The starting design was a 119-residue nanobody directed against the bacterial transcriptional regulatory protein SrrA, or what may be a single domain of it. All the structures and binding outcomes here came from computation, and none was measured.

Target sequence: MTVTAAGQVVSLTVREFEILALLMSNPQKVFTRAQLYEEVWGEEFFGDDNTVNVHVSNLRSKLNRACGTEYIKTVWGIGFKMNEL

Starting nanobody sequence: QVQLQESGGGLVQAGGSLRLSCAASGSTDTINIVGWYRQAPGKLRELVAAISSGGGTYYADSVKGRFTISRDNAKNTVYLQMNSLKAEDTAVYYCNALSLIDYRLYVYWGQGTQVTVSS

Predicted structure:
Amino acid sequence: MTVTAAGQVVSLTVREFEILALLMSNPQKVFTRAQLYEEVWGEEFFGDDNTVNVHVSNLRSKLNRACGTEYIKTVWGIGFKMNEL
Amino acid sequence: QVQLQESGGGLVQAGGSLRLSCAASGSTDTINIVGWYRQAPGKLRELVAAISSGGGTYYADSVKGRFTISRDNAKNTVYLQMNSLKAEDTAVYYCNALSLIDYRLYVYWGQGTQVTVSS
Repeated sequence: MTVTAAGQVVSLTVREFEILALLMSNPQKVFTRAQLYEEVWGEEFFGDDNTVNVHVSNLRSKLNRACGTEYIKTVWGIGFKMNEL
Repeated sequence: QVQLQESGGGLVQAGGSLRLSCAASGSTDTINIVGWYRQAPGKLRELVAAISSGGGTYYADSVKGRFTISRDNAKNTVYLQMNSLKAEDTAVYYCNALSLIDYRLYVYWGQGTQVTVSS
């Protein structure tokens, strides 16, 4: 019996965690910036996409440094979803 | 912690089929997503397919319609059924598991299983 590779740990801020948890709950779904904002911040989205983009950028950076694999895909003009090659 | 073990790789003729298995052990109730990645020599590792704990699935465009990911919760095993195999599917296939707990993302990798598709 062979034990496989040890796990890696990536520490996330509250917002990074909540965004990733939402994306992981339905990996095929493209979440719009408004959907992510309203679910994670619990407030109505007023068209400023930059808040979500900043947190997603930081989350991507952490994931890339830790894992070397892109887990979040940008669907240009629409939003974000899990994983992209 | 979680341990992953791949099996089912091997040599197969183009147009043939293989089924890969990823058996998970340890704290398996914490796994949110299981994915299959592949890496051919000289290429970047790419995500092929994934399945969430809720049953949602993802497939890369290059394998849609040919590959199917499925899960047997009783055995803590995720399968990748690979049909209509092509030479470009030749790679080491890695099982990956993601667990999102207490503001941490745990990322687990298996050791890989070789799939070789001959012409």

Residues are numbered sequentially along each chain, not by an antibody scheme. In the starting model, the nanobody's CDR3 ran alongside a target strand and the loop after it. Its Tyr103, Leu105 and Val107 made backbone hydrogen bonds with the target's Leu12, Val10 and Gln8, respectively, while its Leu100 lay against Phe17, Leu20, Ala21 and Met24 on a target helix.

Elsewhere, the binder's Asn32 and Ile33 met the target's Met24, and its Asn96 and Leu98 met Tyr71. Binder Tyr37 touched target Thr69, and binder Tyr58 reached Asn83. This design was the first lead, and each trial modified the lead of the moment.

## Trial 1: Y108F

The predicted effect of Y108F, in CDR3, was weaker binding. The binder's Tyr108 had only grazed the target's Gly7, yet without its hydroxyl the complex could not be modelled reliably. So faint a contact did not explain the result. Tyrosine stayed.

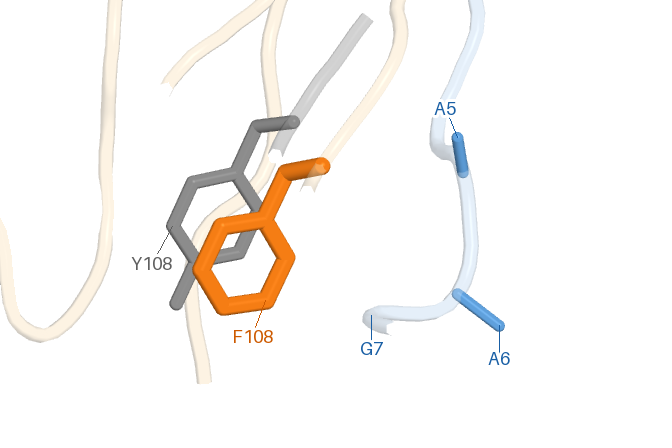
Y108F near the target's Ala5, Ala6 and Gly7, with the old side chain in gray, the new one in orange and target residues in blue. The close-ups each come from a single predicted structure, whose polar contacts are dashed; the description keeps to bonds found in a majority of the models.

## Trial 2: V107S

With V107S, in CDR3, predicted binding improved greatly over the current lead. Valine had rested against the target's Gln8 and Cys67. Serine kept the backbone bond to Gln8, and also nestled against Ala66 and hydrogen-bonded to its backbone. Meanwhile, binder Tyr37 gained hydrogen bonds to target Thr69 and the Cys67 backbone, and binder Ala50 met target Tyr71.

A small hydroxyl side chain can satisfy exposed backbone at the end of a helix, and this one may have let the nanobody settle closer. V107S was carried forward.

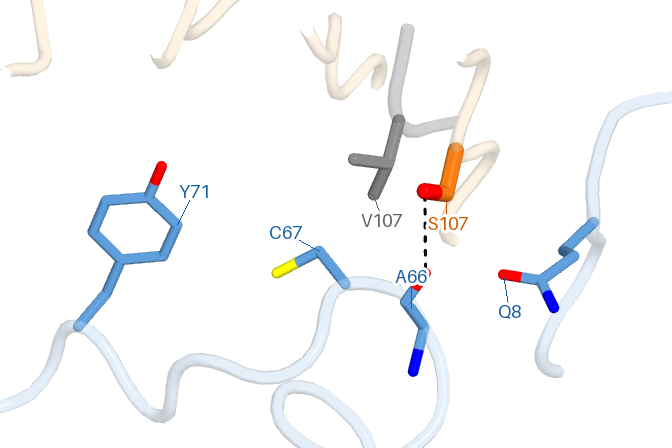
V107S with the target's Gln8, Ala66, Cys67 and Tyr71.

## Trial 3: Y58M and L105V

Y58M in CDR2 and L105V in CDR3 together were predicted to disfavor complex formation. At binder position 58, methionine traded tyrosine's contact with target Leu85 for Tyr71, Asn83 and Glu84. At 105, valine kept the backbone bond to Val10 and still touched Leu12 and Leu63, but lost Ala66. Binder Leu100 also lost target Ala21.

The shorter valine may have underfilled a hydrophobic space, although the two substitutions could not be separated. Neither was kept.

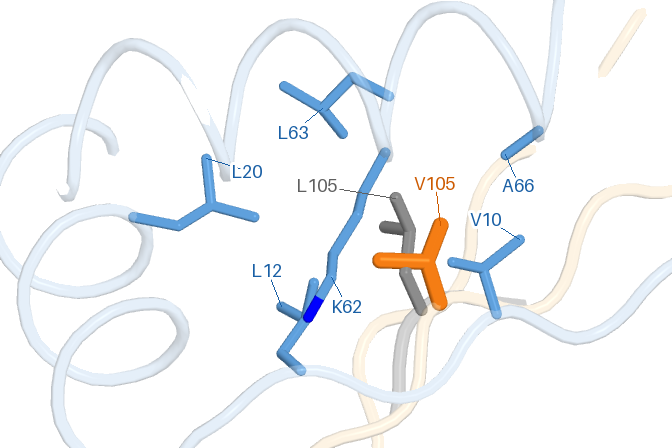
L105V among the target's Val10, Leu12, Leu20, Lys62, Leu63 and Ala66.

## Trial 4: S107N

The expected effect of S107N was much weaker binding. The binder's serine had bonded to the backbones of target Gln8 and Ala66, and asparagine yielded no dependable model of the complex. Being polar was apparently not enough: the longer amide probably could not fit where the hydroxyl did. Serine remained.

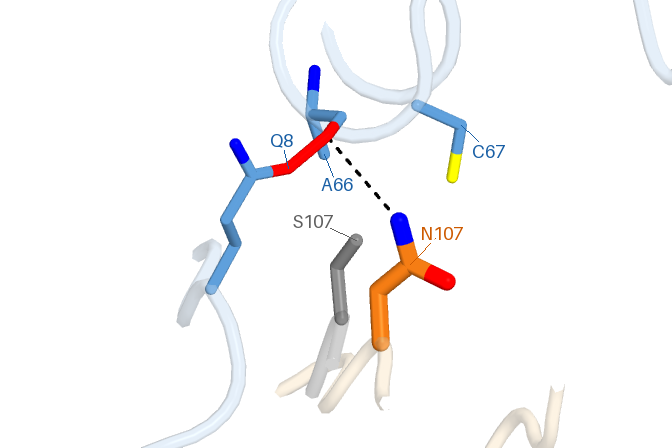
S107N beside the target's Gln8, Ala66 and Cys67.

## Trial 5: L105A

Relative to the current lead, predicted binding deteriorated sharply with L105A. The binder's leucine had reached the target's Leu12, Leu63 and Ala66, and with alanine no convincing complex emerged. Alanine could in principle make the same backbone bond to Val10, so the missing hydrophobic bulk was the likelier cause. Leucine was retained.

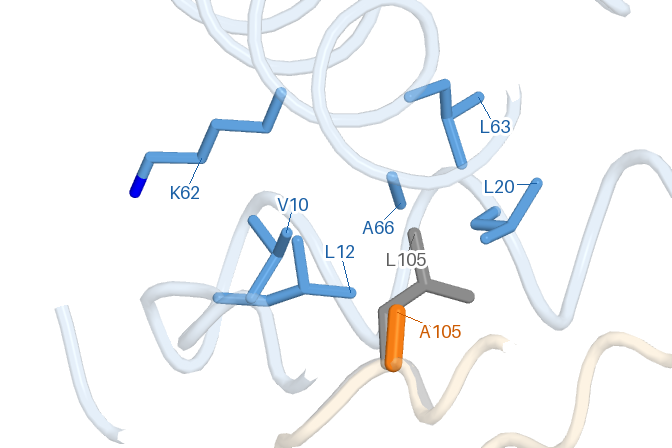
L105A with the target's Val10, Leu12, Leu63 and Ala66.

## Trial 6: Y103D

Y103D, in CDR3, was predicted to disfavor complex formation strongly. The backbone bond to target Leu12 survived, but the ring's contacts with Val14 and Phe17 vanished, and a new contact between binder Tyr108 and target Gly7 did not make up for them. A short, charged side chain was presumably a poor cover for this nonpolar helix surface. The lead was unchanged.

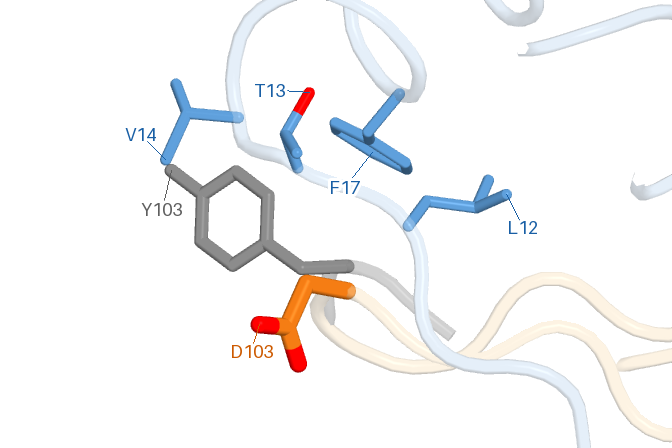
Y103D near the target's Leu12, Val14 and Phe17.

## Trial 7: Y58K

The predicted effect of Y58K was stronger binding. Tyrosine had leaned on the target's Leu85, whereas lysine lay along Glu84, and binder Ser52 took up a contact with Leu85. The gain came despite binder Tyr37 losing its packing against target Thr69, and binder Leu47 losing both Thr69 and Tyr71.

A positive side chain beside a glutamate offered a plausible explanation, though this model showed no salt bridge. Y58K joined V107S in the lead.

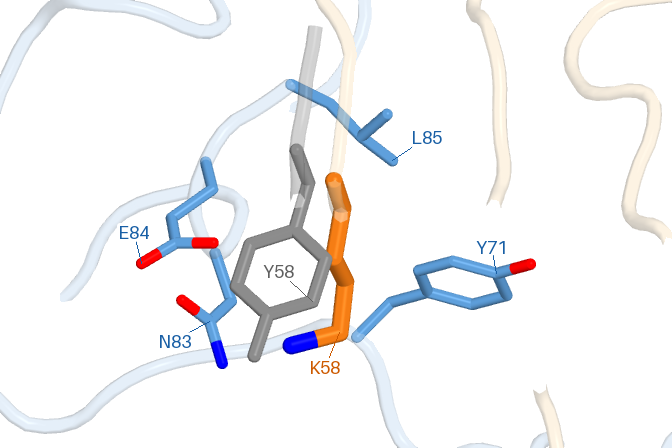
Y58K with the target's Tyr71, Asn83, Glu84 and Leu85.

## Trial 8: I33K and R104L

With I33K in CDR1 and R104L in CDR3, predicted binding fell far below that of the current lead. The binder's Ile33 had touched target Met24, Tyr71 and Leu85, and its Arg104 had lain over Val9. The variant could not be placed on the target with confidence. A charge in Ile33's largely nonpolar surroundings may have been costly, but either substitution could have been responsible. Both were dropped.

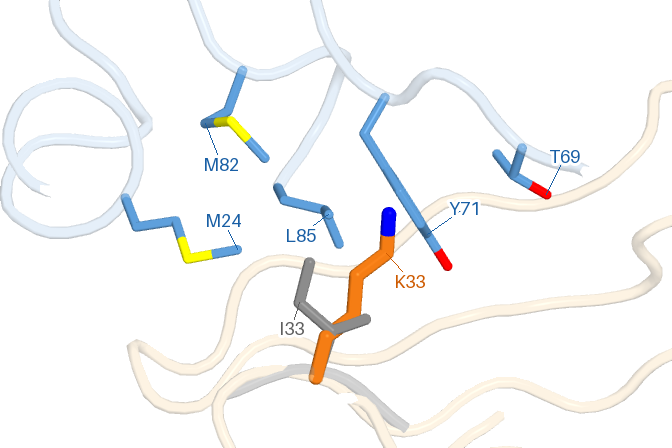
I33K, with the variant laid onto the earlier design's pose, near the target's Met24, Tyr71 and Leu85.

## Trial 9: S52T

S52T, in CDR2, was expected to disfavor complex formation. The binder's serine had touched the target's Leu85, but threonine held no consistent contact, and binder Ile33 lost Leu85 as well. The added methyl group may have disturbed the fit around the target's last residue. Serine stayed.

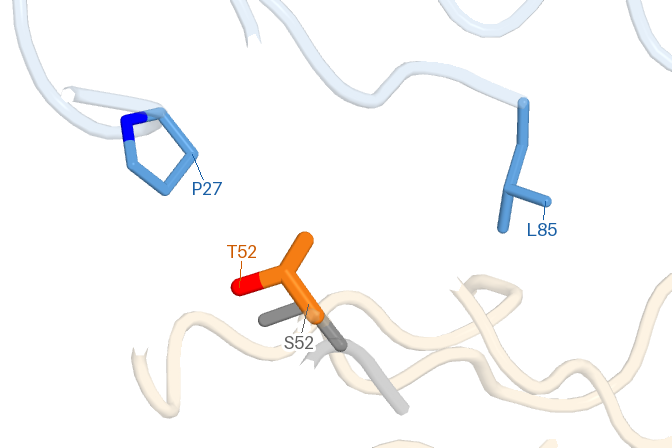
S52T near the target's Pro27 and Leu85.

## Trial 10: Y106F

The computed effect of Y106F, in CDR3, was binding neither stronger nor weaker. Both rings rested on the target's Val9, which suggested that the hydroxyl contributed little here. The current lead kept its tyrosine.

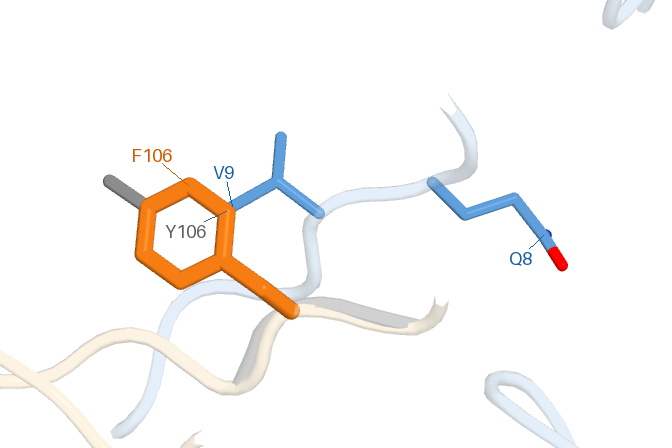
Y106F beside the target's Gln8 and Val9.

## Trial 11: T57A

With T57A, in CDR2, predicted binding remained about the same. Threonine and alanine alike only brushed the target's Glu84 and Leu85, as one might expect of a position on the rim of the interface. The substitution was not adopted.

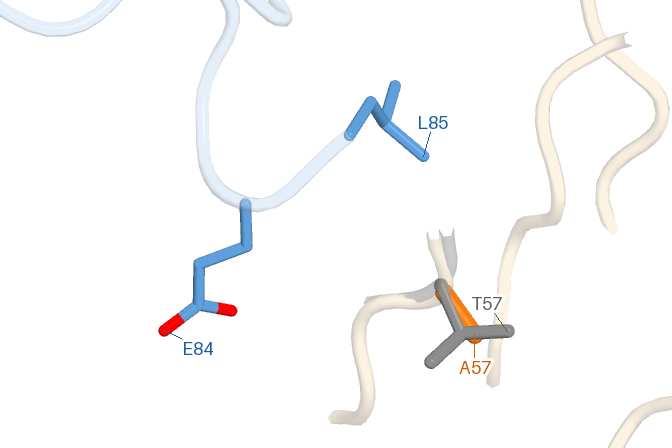
T57A near the target's Glu84 and Leu85.

## Trial 12: G54S and Y106I

G54S in CDR2 and Y106I in CDR3 together were predicted to favor complex formation. The binder's Gly54 had made no lasting contact, while serine lightly touched target Pro27 and Leu85. Isoleucine sat on Val9, as tyrosine had. Binder Leu105 gained target Lys62, and binder Ile33 lost Met24.

Isoleucine's branched side chain suits an extended strand, and serine may have steadied its loop, but neither could be credited alone. Both were carried forward.

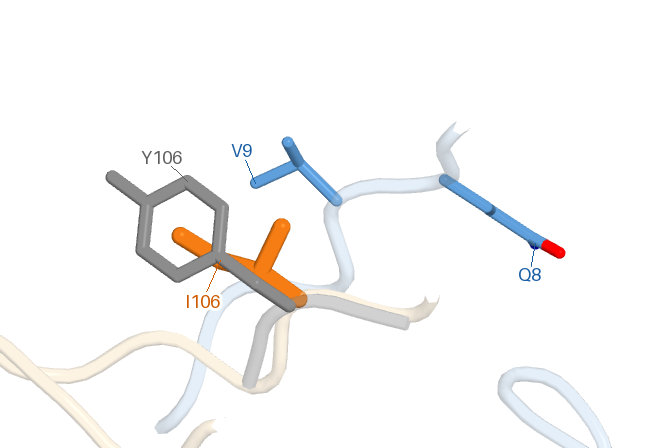
Y106I beside the target's Gln8 and Val9.

## Trial 13: G56L and T57A

The modelled effect of G56L and T57A, both in CDR2, was weaker binding. The original residues had skimmed target Glu84 and Leu85. Leucine instead reached Pro27 and Gln28, and alanine made no regular contact. Binder Leu105 gained target Leu20, but binder Ile33 and Ser52 both lost Leu85, and Tyr37 lost its packing against Cys67.

Since T57A alone had been neutral in an earlier lead, suspicion fell on the bulky leucine, whose new contacts may have displaced more useful ones. Neither substitution was kept.

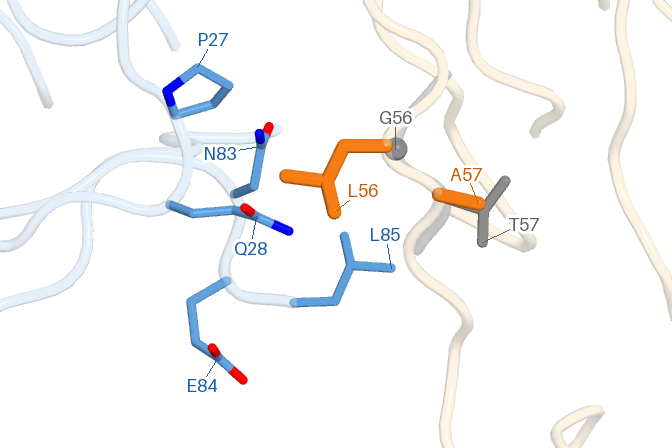
G56L and T57A with the target's Pro27, Gln28, Glu84 and Leu85.

## Trial 14: K58F and S107V

Against the current lead, predicted binding deteriorated greatly with K58F and S107V. In that lead, binder Lys58 formed a salt bridge with target Glu84; phenylalanine touched Asn83 and Glu84 but could not pair with the charge. Valine kept the backbone bond to Gln8 and lay against Cys67, giving up the hydrogen bond to Ala66.

Binder Tyr37 lost Cys67 and bonded to Tyr71, Ile33 swapped target Leu85 for Met24, and Leu47 regained Thr69. The pair removed both residues that had helped when introduced singly, so each probably contributed to the loss. The lead stood.

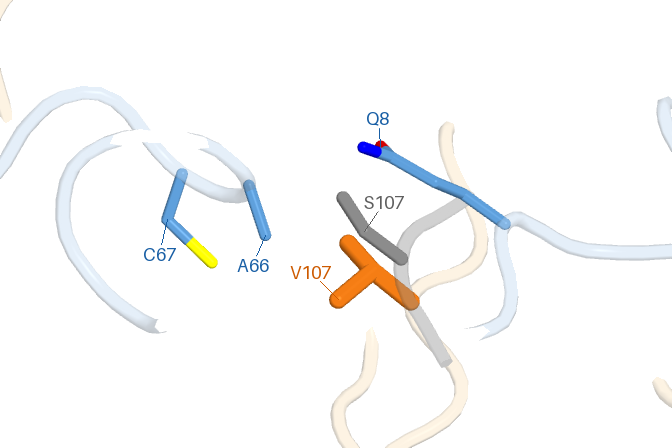
S107V with the target's Gln8, Ala66 and Cys67.

## Trial 15: I33N

I33N was predicted to disfavor complex formation strongly. The binder's isoleucine had sat against target Tyr71 and Leu85, and asparagine gave no trustworthy binding arrangement. This single substitution suggested that the site needed a hydrophobic side chain, in keeping with the earlier variant carrying lysine there. Isoleucine remained.

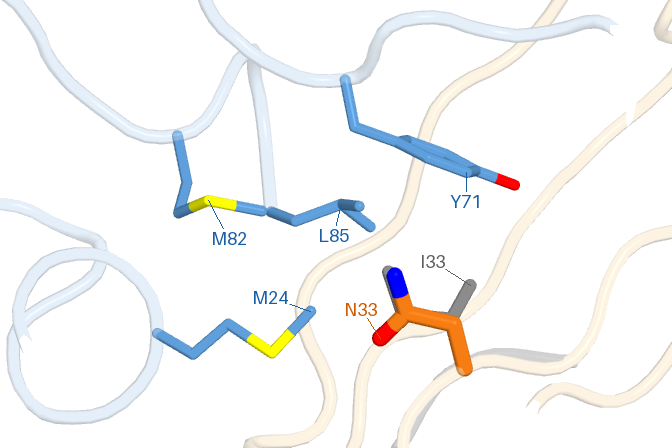
I33N, with the variant laid onto the earlier design's pose, near the target's Met24, Tyr71 and Leu85.

## Trial 16: I106P

The expected effect of I106P was much weaker binding. The binder's isoleucine had covered target Val9, and with proline the placement of the nanobody became uncertain. Tyrosine, phenylalanine and isoleucine had all been accommodated here, but proline restricts the backbone and lacks an amide hydrogen. It probably distorted the strand between binder residues 105 and 107, both hydrogen-bonded to the target. It was not kept.

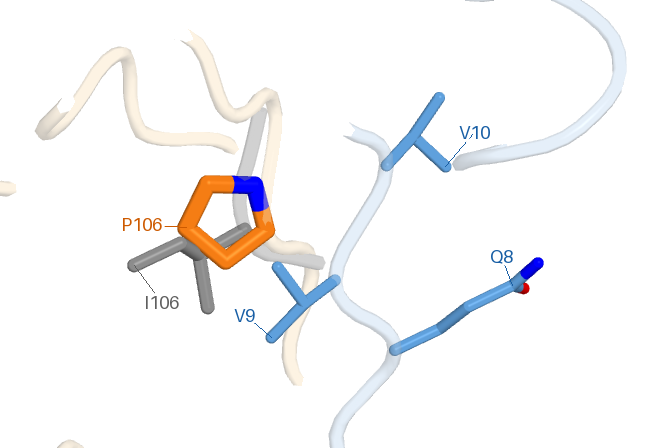
I106P, with the variant laid onto the earlier design's pose, beside the target's Gln8, Val9 and Val10.

## Trial 17: L105F and S107D

With L105F and S107D, predicted binding dropped far below that of the current lead. The binder's leucine had fitted among target Leu12, Lys62, Leu63 and Ala66, and its serine had bonded to the Ala66 backbone. No reliable complex was obtained for the variant. Phenylalanine may have been too large, and aspartate may have put a negative charge against backbone carbonyls, but their effects were not separable. Neither was adopted.

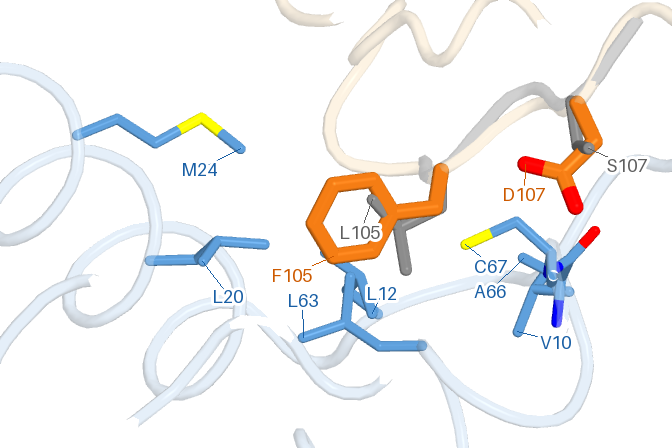
L105F and S107D, with the variant laid onto the earlier design's pose, among the target's Val10, Leu12, Leu63, Ala66 and Cys67.

## What the predictions favored

The best design overall came from trial 12 and carried G54S, Y58K, Y106I and V107S. Its interface was modelled with confidence, and its predicted binding was far stronger than that of the starting design.

Final nanobody sequence: QVQLQESGGGLVQAGGSLRLSCAASGSTDTINIVGWYRQAPGKLRELVAAISSSGGTKYADSVKGRFTISRDNAKNTVYLQMNSLKAEDTAVYYCNALSLIDYRLISYWGQGTQVTVSS

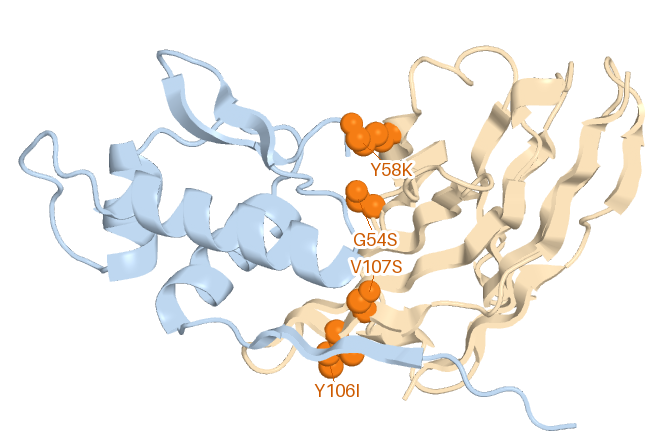
The whole final complex, with the target in pale blue, the binder in pale orange and the side chains that differ from the start as orange spheres.

The predictions favored a CDR3 that paired its backbone with the target's Gln8, Val10 and Leu12 and presented well-matched side chains along the way. That meant an aromatic ring at binder position 103 over Val14 and Phe17, leucine at 105 between Leu12 and Leu63, and a small serine at 107 bonded to the Ala66 backbone. Position 106, over Val9, accepted aromatic or branched hydrophobic residues. Binder Leu100, Leu98 and Tyr37 also held contacts from start to finish, though they were never varied.

Toward the target's C-terminus, the models preferred hydrophobic Ile33 against Tyr71 and Leu85, small Ser52 beside Leu85, and positive Lys58 next to Glu84. They argued against polar residues at binder position 33, aspartate at 103, alanine at 105, proline at 106, anything tried that was larger than serine at 107, and loss of the Tyr108 hydroxyl. More tentatively, they also disfavored bulk at 56.